# A nanobody against an MmgE/PrpD family protein

The binder covers a sheet of strands and its bordering loops on an MmgE/PrpD family protein from Cryptosporangium. This surface offers several arginines, two tryptophans and a loop bearing proline and phenylalanine.

Target sequence: MTPSSPYGPASFAEVYPDVVAAGSLATALGRAAADAGLDLGEIQAADPMVVLEWAEVRSVTPEGRPLWVRTTPFERVFGIDGRSHDGQRLRGGTSDLTEVARAAAAWRSGATFEEIRRAAAFLLP

Starting binder, a 114-residue nanobody: QVQLQESGGGLVQAGGSLRLSCAASGSIISDDDVGWYRQAPGKQREFVAISELGKKDYAGSVKGRFTISRDNAKNTVYLQMNSLEPEDTAVYYCNVFTPDGPYWGQGTQVTVSA

Folding the sequences together gives this model.
């Protein structure tokens, strides 16, 4: 890492030390959920080439699409993307994995878009 | 589901330019975040460029030389690469982050000769 670049990469480990320590984003998210008393079910890496950068939280229904979680480059932001039970796009970013876990737990419970947003203010309207 | 097909790679001399294209099919991606990554043989994949919520960002090694853009009418993402250097040699992958999942293209080879 060179100190001369205003856009030079901080190493992934400097930005996401918790993800590196956990060995994957899926494990890091699971730890944050457990610490908050939340059950997100099985959390998987979305792609074996990007276990640090992408994770999926499974829907409780067999027909449901997962909720996707990712890291972003250069600054600490965990992004989520997916759909609520009532069909609205769930999208937003936060520096706090516990906030992601709360959003995911509310989503897994079958909450409506508005109910999830009340639990997770970082989600875009 | 989204299918992504990169094109525009090839062999180019140092100092040259290439424009990579990533054509999306199966879904409109105009509201989705898009990016480019690259992987040289024997190295880890590294971030190159992203367009997220209308904001663009670049790896320091390519800033000022590479530009990400898109043409929503063609459902296509571009990477304009200028002043290419041998260390830019890699397979370039486009990526789209959608509510149905992350999607990756198959990659296109860029080779920059000295």
């Amino acid at each position: 890492m060179t100190p001369s670049s205003p856009y030079g990469p901080a190493s992934f480990a400097e930005v996401y030390p918790d993800v590196v320590a956990a060995g994957s984003l899926a494990t890091a998210l699971g730890r944050a959920a457990a610490d908050a008393g939340l059950d997100l079910g099985e959390i998987q890496a979305a792609d074996p080439m990007v276990v640090l950068e992408w994770a999926e939280v499974r829907s409780v229904t067999p027909e449901g699409r997962p909720l996707w979680v990712r890291t972003t480059p250069f600054e600490r932001v965990f992004g989520i993307d997916g759909r609520s039970h009532d069909g609205q796009r769930l999208r937003g970013g936060t520096s706090d994995l516990t906030e992601v876990a709360r959003a995911a737990a509310a989503w897994r419970s079958g909450a409506t878009f508005e109910e999830i947003r009340r639990a997770a203010a970082f989600l875009l309207p | 589901q989204v299918q992504l097909q990169e094109s525009g790679g090839g062999l180019v001399q140092a100092g040259g330019s290439l424009r990579l294209s990533c054509a999306a099919s199966g879904s409109i991606i105009s509201d989705d975040d898009v990016g480019w990554y690259r992987q040289a043989p024997g190295k880890q994949r590294e971030f190159v460029a992203i367009s997220e919520l209308g904001k663009k960002d670049y790896a320091g090694s390519v800033k000022g030389r590479f530009t990400i853009s898109r043409d929503n009418a063609k459902n296509t993402v571009y990477l304009q690469m200028n002043s290419l250097e041998p260390e830019d040699t890699a397979v370039y992958y486009c990526n789209v982050f959608t509510p149905d999942g992350p999607y990756w293209g198959q990659g296109t080879q860029v080779t920059v000769s000295a």

Numbering runs sequentially along each chain, without an antibody scheme. All structures and binding outcomes here come from computed predictions, and none from measurement.

## The arginine-rich sheet and its neighboring loop

The first candidate carries D32E in CDR1 and is predicted to match the starting binder. Glutamate keeps the aspartate's salt bridge with target Arg89 but comes close to the like charge of target Asp81. The start remains the running best.

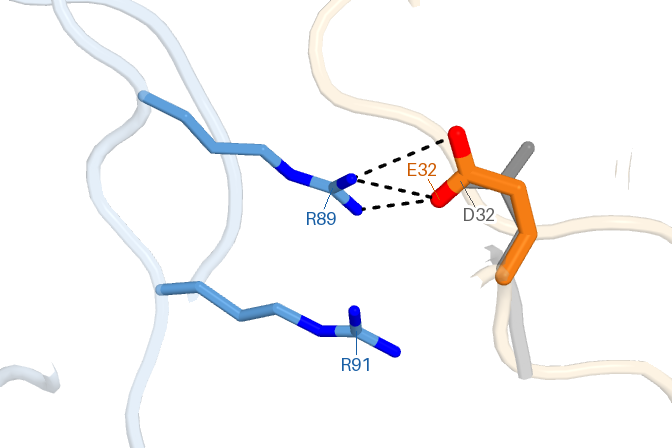
D32E beside target Arg89 and Arg91, with the old side chain gray, the new one orange and target residues blue. Each close-up shows one of several predicted models, with close polar atoms joined by dashes; the description keeps to bonds found in a majority of the models.

Relative to the running best, D57K in CDR2 makes a better predicted binder. Aspartate lies against target Phe74, whereas lysine lies against target Thr72 and forms a salt bridge with Glu75, so the reversed charge may suit this acidic spot. The replacement is kept.

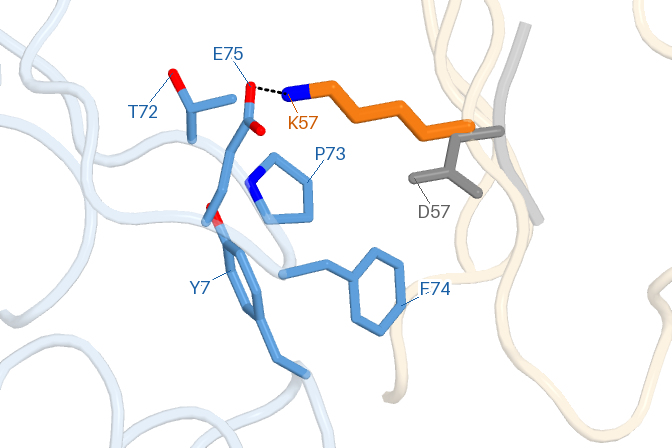
D57K with target Thr72, Pro73, Phe74 and Glu75.

With F97G in CDR3, the modelled interaction is essentially unaffected. Phenylalanine packs against target Trp68, Arg70 and Asp81, while glycine only grazes the area. The contacts do not explain why losing the ring costs so little. Phe97 stays.

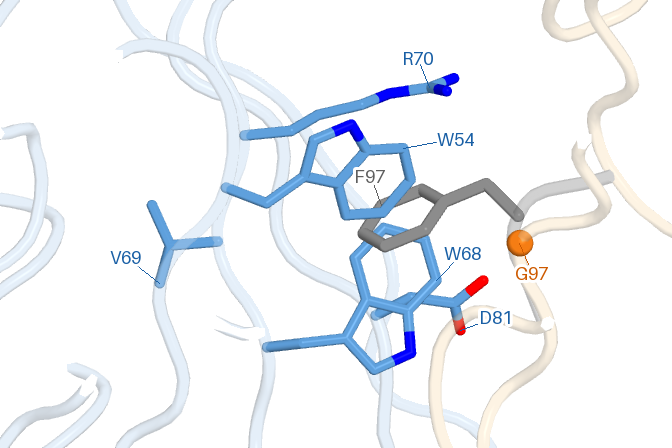
F97G with target Trp54, Trp68, Arg70 and Asp81.

In a word, the prediction for D33E in CDR1 is worse. Aspartate pairs with both Arg70 and Arg91 of the target, but glutamate holds only Arg70. The shorter acid seems better placed to serve both, and it stays.

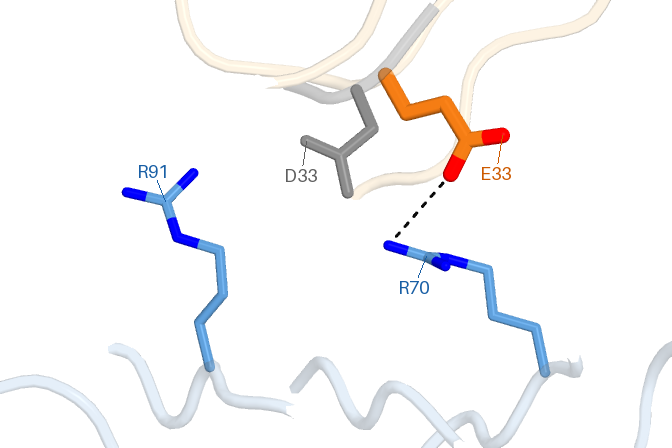
D33E with target Arg70 and Arg91.

Carrying P99I and D100A in CDR3, the binder is predicted to be far weaker. In the running best, Pro99 rests on target Asp81, Gly82, Arg83 and Arg89, and Asp100 pairs with target Arg65. The candidate cannot be docked with confidence, so its contacts are unknown and neither replacement can be singled out. Both are dropped.

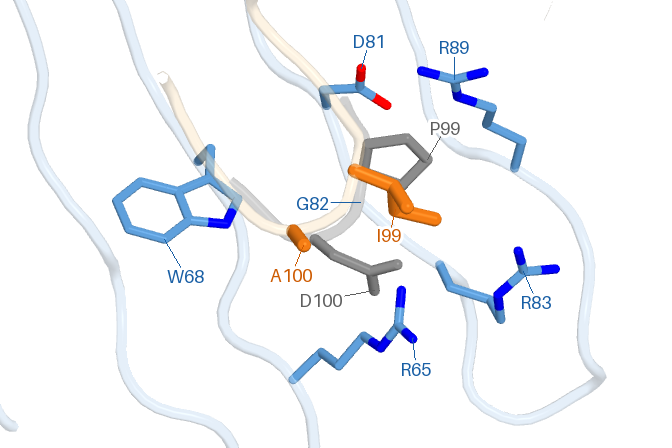
P99I and D100A with target Arg65, Trp68, Arg83 and Arg89.

Next is E52F in CDR2, which is predicted to outperform the running best. Glutamate makes a salt bridge with target Arg70 and a hydrogen bond to Thr72. Phenylalanine gives these up but packs against both residues and reaches target Val77 and Gly79. Covering this partly nonpolar patch appears worth more than the charge pair, and Phe52 is carried forward.

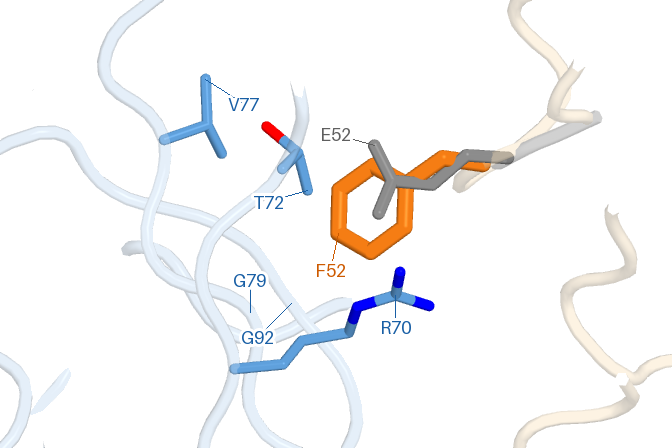
E52F with target Arg70, Thr72, Val77 and Gly79.

## Around target Trp68, Arg65 and Arg70

Relative to the running best, G101W in CDR3 makes a much poorer predicted binder. Glycine brushes target Trp68, and tryptophan finds no consistent partner. The loop may need glycine's small size or backbone freedom, so Gly101 is retained.

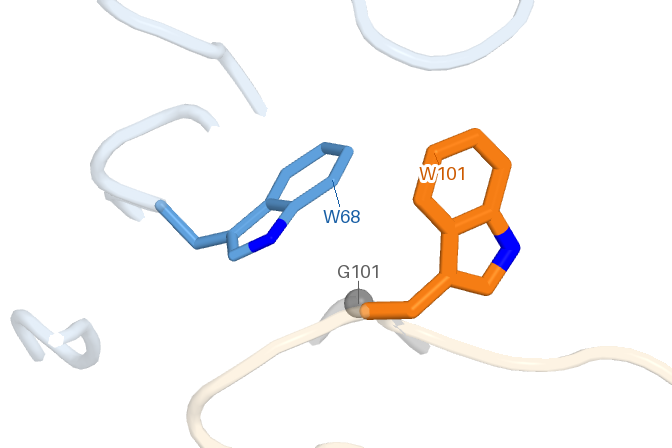
G101W with target Trp68.

The computed interaction suffers with I50Y in CDR2. Tyrosine gains a hydrogen bond to target Arg70 but loses the isoleucine's packing against target Pro73. The nonpolar contact seems the more useful, and Ile50 stays.

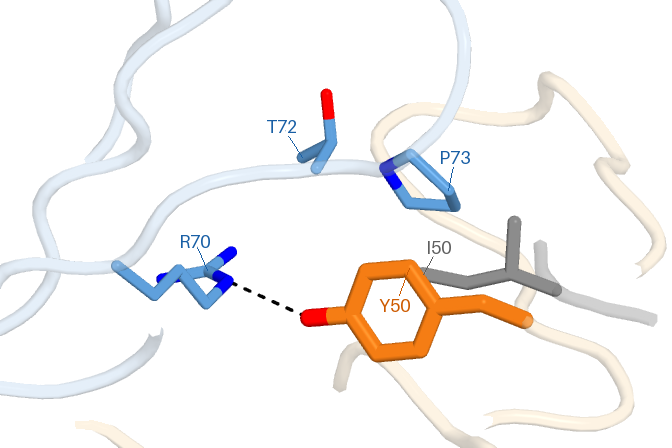
I50Y with target Arg70, Thr72 and Pro73.

The predicted verdict on D100N is far worse. Aspartate forms salt bridges with target Arg65 and Arg83, while asparagine keeps only a hydrogen bond and packing with Arg65. The two side chains are nearly the same shape, which points to the charge as what matters. Asp100 stays.

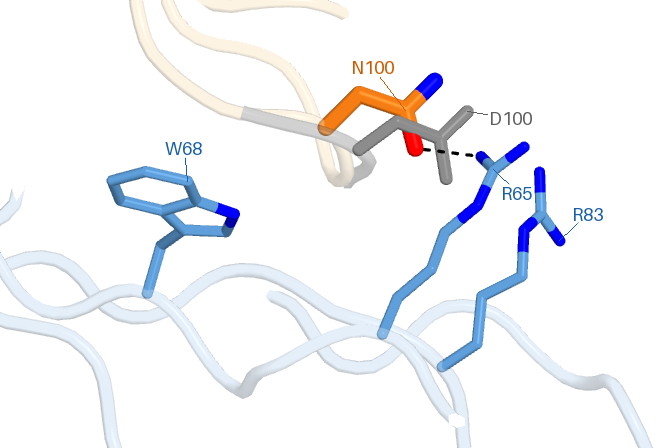
D100N with target Arg65, Trp68 and Arg83.

Carrying F97L, the binder is expected to be weaker than the running best. Leucine keeps the ring's contacts with target Trp54, Arg70 and Asp81 but loses Trp68, and binder Trp104 leaves target Trp54. Since glycine was tolerated in an earlier background, lost packing is an incomplete explanation. The replacement is dropped.

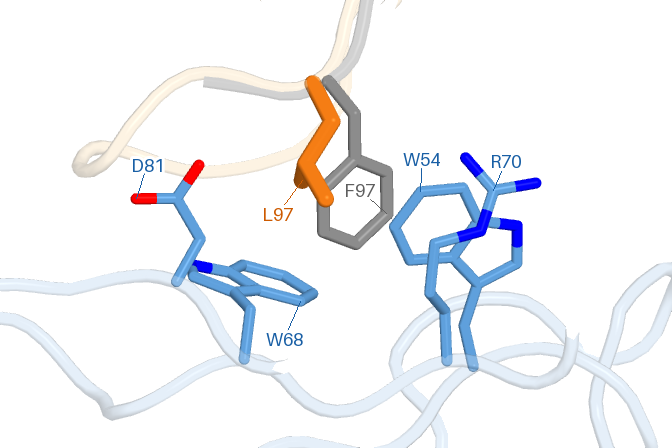
F97L with target Trp54, Trp68, Arg70 and Asp81.

Another candidate combines I50R with D100N and is predicted to fall far short of the running best. Arginine trades packing on target Pro73 for a place near the like charge of Arg70, and asparagine again loses both salt bridges. D100N alone brings a large predicted loss, so the arginine's share is unclear. Neither is kept.

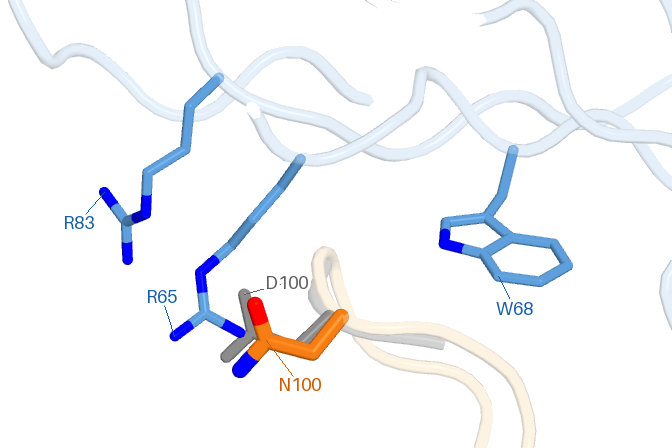
D100N, one of this candidate's replacements, with target Arg65, Trp68 and Arg83.

Together, L53F in CDR2 and F97L make a much poorer predicted binder. Phe53 extends the leucine's contact with target Arg91 to Gly92 and Leu124. However, Leu97 again misses target Trp68, and binder Pro99 loses its backbone hydrogen bond to that residue. The drop exceeds that of F97L alone, suggesting that the larger Phe53 adds to the cost. Both are discarded.

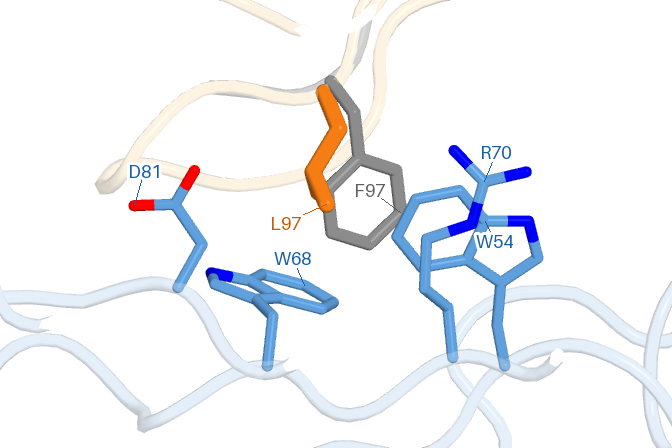
F97L, one of this candidate's replacements, with target Trp54, Trp68, Arg70 and Asp81.

The modelled interaction suffers greatly when Y58F in CDR2 accompanies D100N. Either ring at binder position 58 only skims target Phe74, while Asn100 once more lacks the bridges to target Arg65 and Arg83. The missing charge could account for the result, and the running best stands.

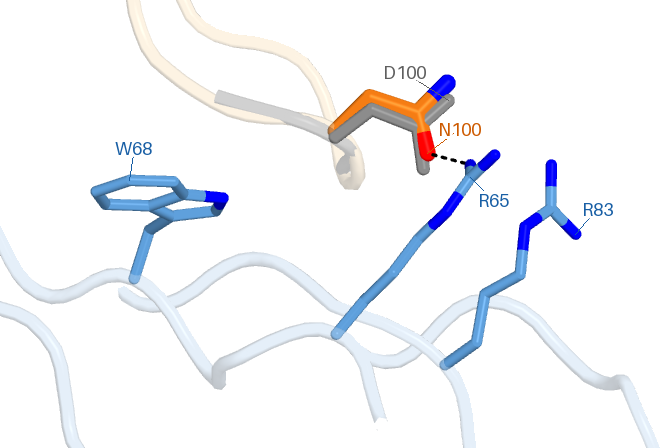
D100N, one of this candidate's replacements, with target Arg65, Trp68 and Arg83.

## CDR1 and CDR3 near target Asp81 and Arg89

For D33W with T98N, the prediction comes down to far worse. Trp33 packs against target Arg70, Thr72 and Pro73 but gives up the salt bridge to Arg91, and binder Asp31 and Leu53 lose that arginine too. Asn98, like threonine, hardly meets the target. Losing Arg91 is a plausible cause, though the two effects cannot be separated. Neither is kept.

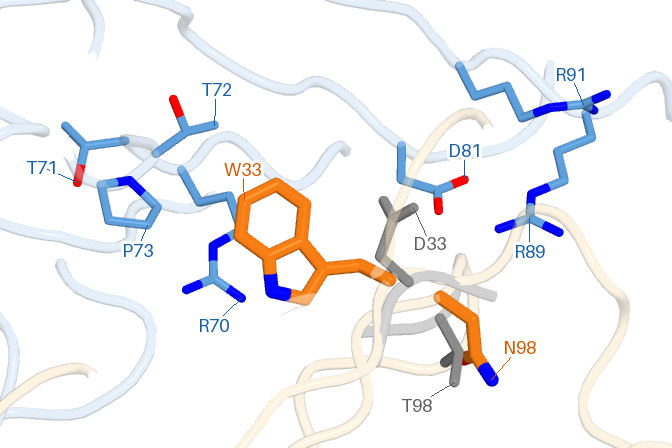
D33W and T98N with target Arg70, Pro73, Asp81, Arg89 and Arg91.

Carrying T98K in CDR3, the binder is predicted to be far weaker. Both side chains make only glancing contact near target Asp81 and Arg89, but the binder loses packing on target Pro73 and Trp54, along with its salt bridge to Arg83. This suggests an indirect disturbance of the loop or pose. Thr98 stays.

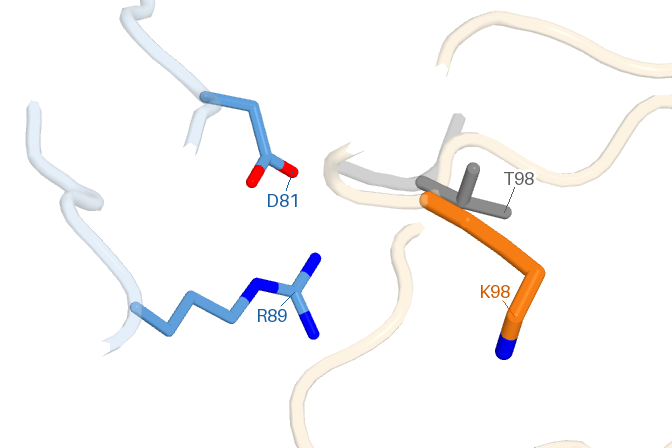
T98K with target Asp81 and Arg89.

The candidate with K55E in CDR2 and F97W is predicted to outperform the running best. Binder position 55 has no lasting target contact as either residue. Trp97 keeps the packing on target Trp54, Trp68 and Arg70 and leaves Asp81. The indole may suit these neighbors, or the charge reversal may suit an arginine-rich surface from a distance, but neither is tested alone. Both are carried forward.

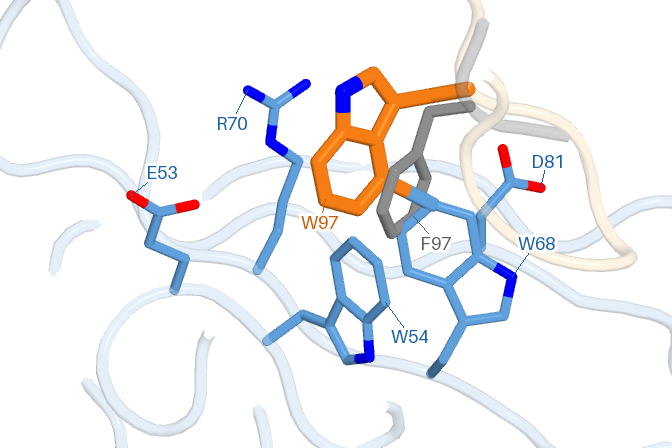
F97W, one of this candidate's replacements, with target Trp54, Trp68, Arg70 and Asp81.

Relative to the running best, D32S with P99L makes a much poorer predicted binder. Serine loses the salt bridge to target Arg89. Leucine still touches that arginine but loses the proline's packing on target Gly82 and Arg83 and its backbone hydrogen bond to Trp68. Either change could be responsible, and both are dropped.

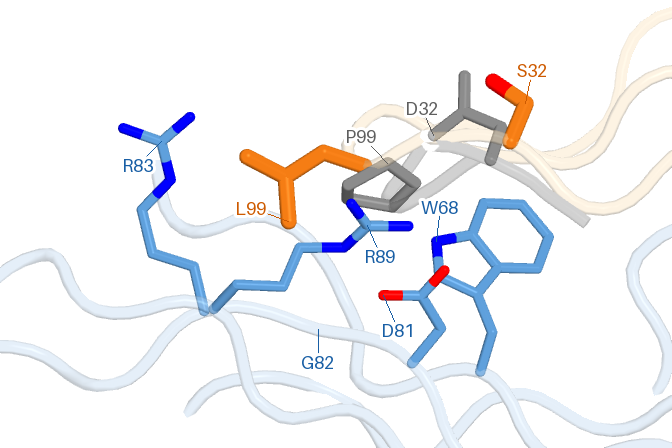
P99L and D32S with target Trp68, Gly82, Arg83 and Arg89.

The computed interaction benefits from P99D. Aspartate preserves the proline's backbone hydrogen bond to target Trp68 and its packing on Gly82, Arg83 and Arg89, while adding salt bridges with Arg65 and Arg83. A small acid appears to supply charge without disturbing the fit. This candidate becomes the running best.

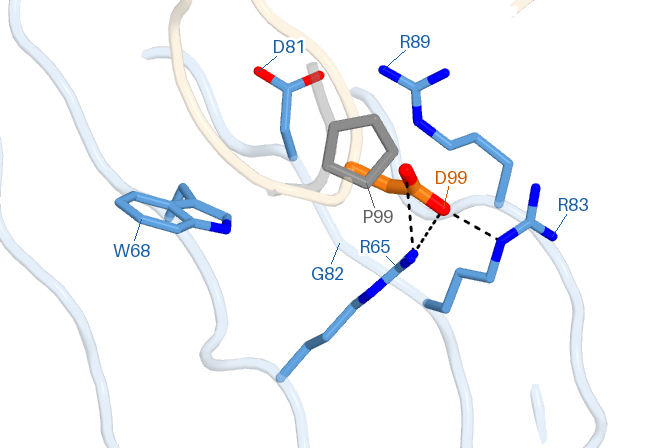
P99D with target Arg65, Trp68, Arg83 and Arg89.

Summed up in a word, the prediction for D99Y is worse. Tyrosine retains the backbone bond and packing but forms neither salt bridge, and binder Asp33 loses its bridge to target Arg70. This supports a role for negative charge at binder position 99, and aspartate stays.

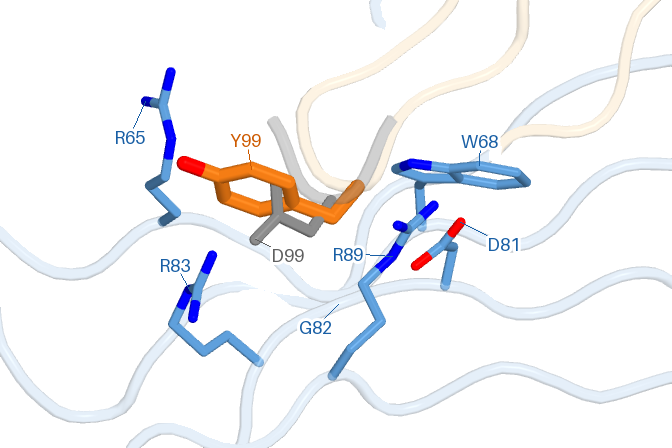
D99Y with target Arg65, Trp68, Arg83 and Arg89.

## The whole interface

The best design overall carries E52F, K55E, D57K, F97W and P99D. It is predicted to bind far better than the start, with a confidently modelled interface.

Final sequence: QVQLQESGGGLVQAGGSLRLSCAASGSIISDDDVGWYRQAPGKQREFVAISFLGEKKYAGSVKGRFTISRDNAKNTVYLQMNSLEPEDTAVYYCNVWTDDGPYWGQGTQVTVSA

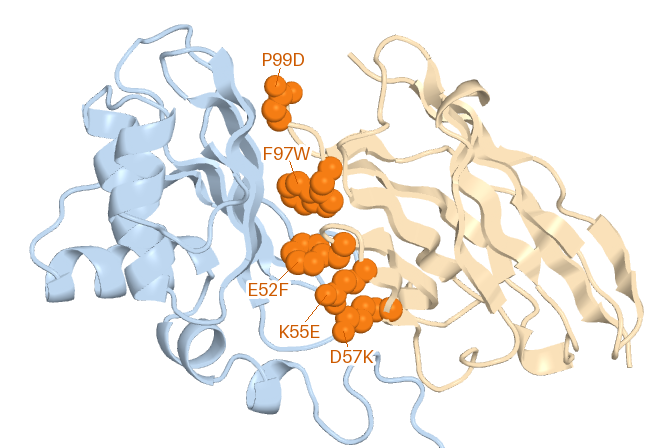
The final complex, with the target pale blue, the binder pale orange and side chains that differ from the start as orange spheres.

Against this target, the predictions favor short acidic side chains facing the arginines. Binder Asp99 and Asp100 serve target Arg65 and Arg83, Asp33 pairs with Arg70 and Arg91, and an acid of either length at position 32 meets Arg89.

Beside these charges, they favor nonpolar packing: binder Phe52 over target Arg70, Thr72 and Val77, and Phe47 and Ile50 at the Pro73–Phe74 loop. Binder Trp97 lies against both target tryptophans, though the glycine result leaves the need for a ring uncertain. Lysine is preferred to aspartate at binder position 57, although in the final model it rests on target Phe74 without the earlier bridge to Glu75.

On the binder, the predictions argue against neutralizing Asp99 or Asp100, lengthening Asp33, and placing tyrosine at 50 or leucine at 97. They also strongly disfavor lysine at 98 and tryptophan at 101, two positions that matter despite having little direct contact with the target.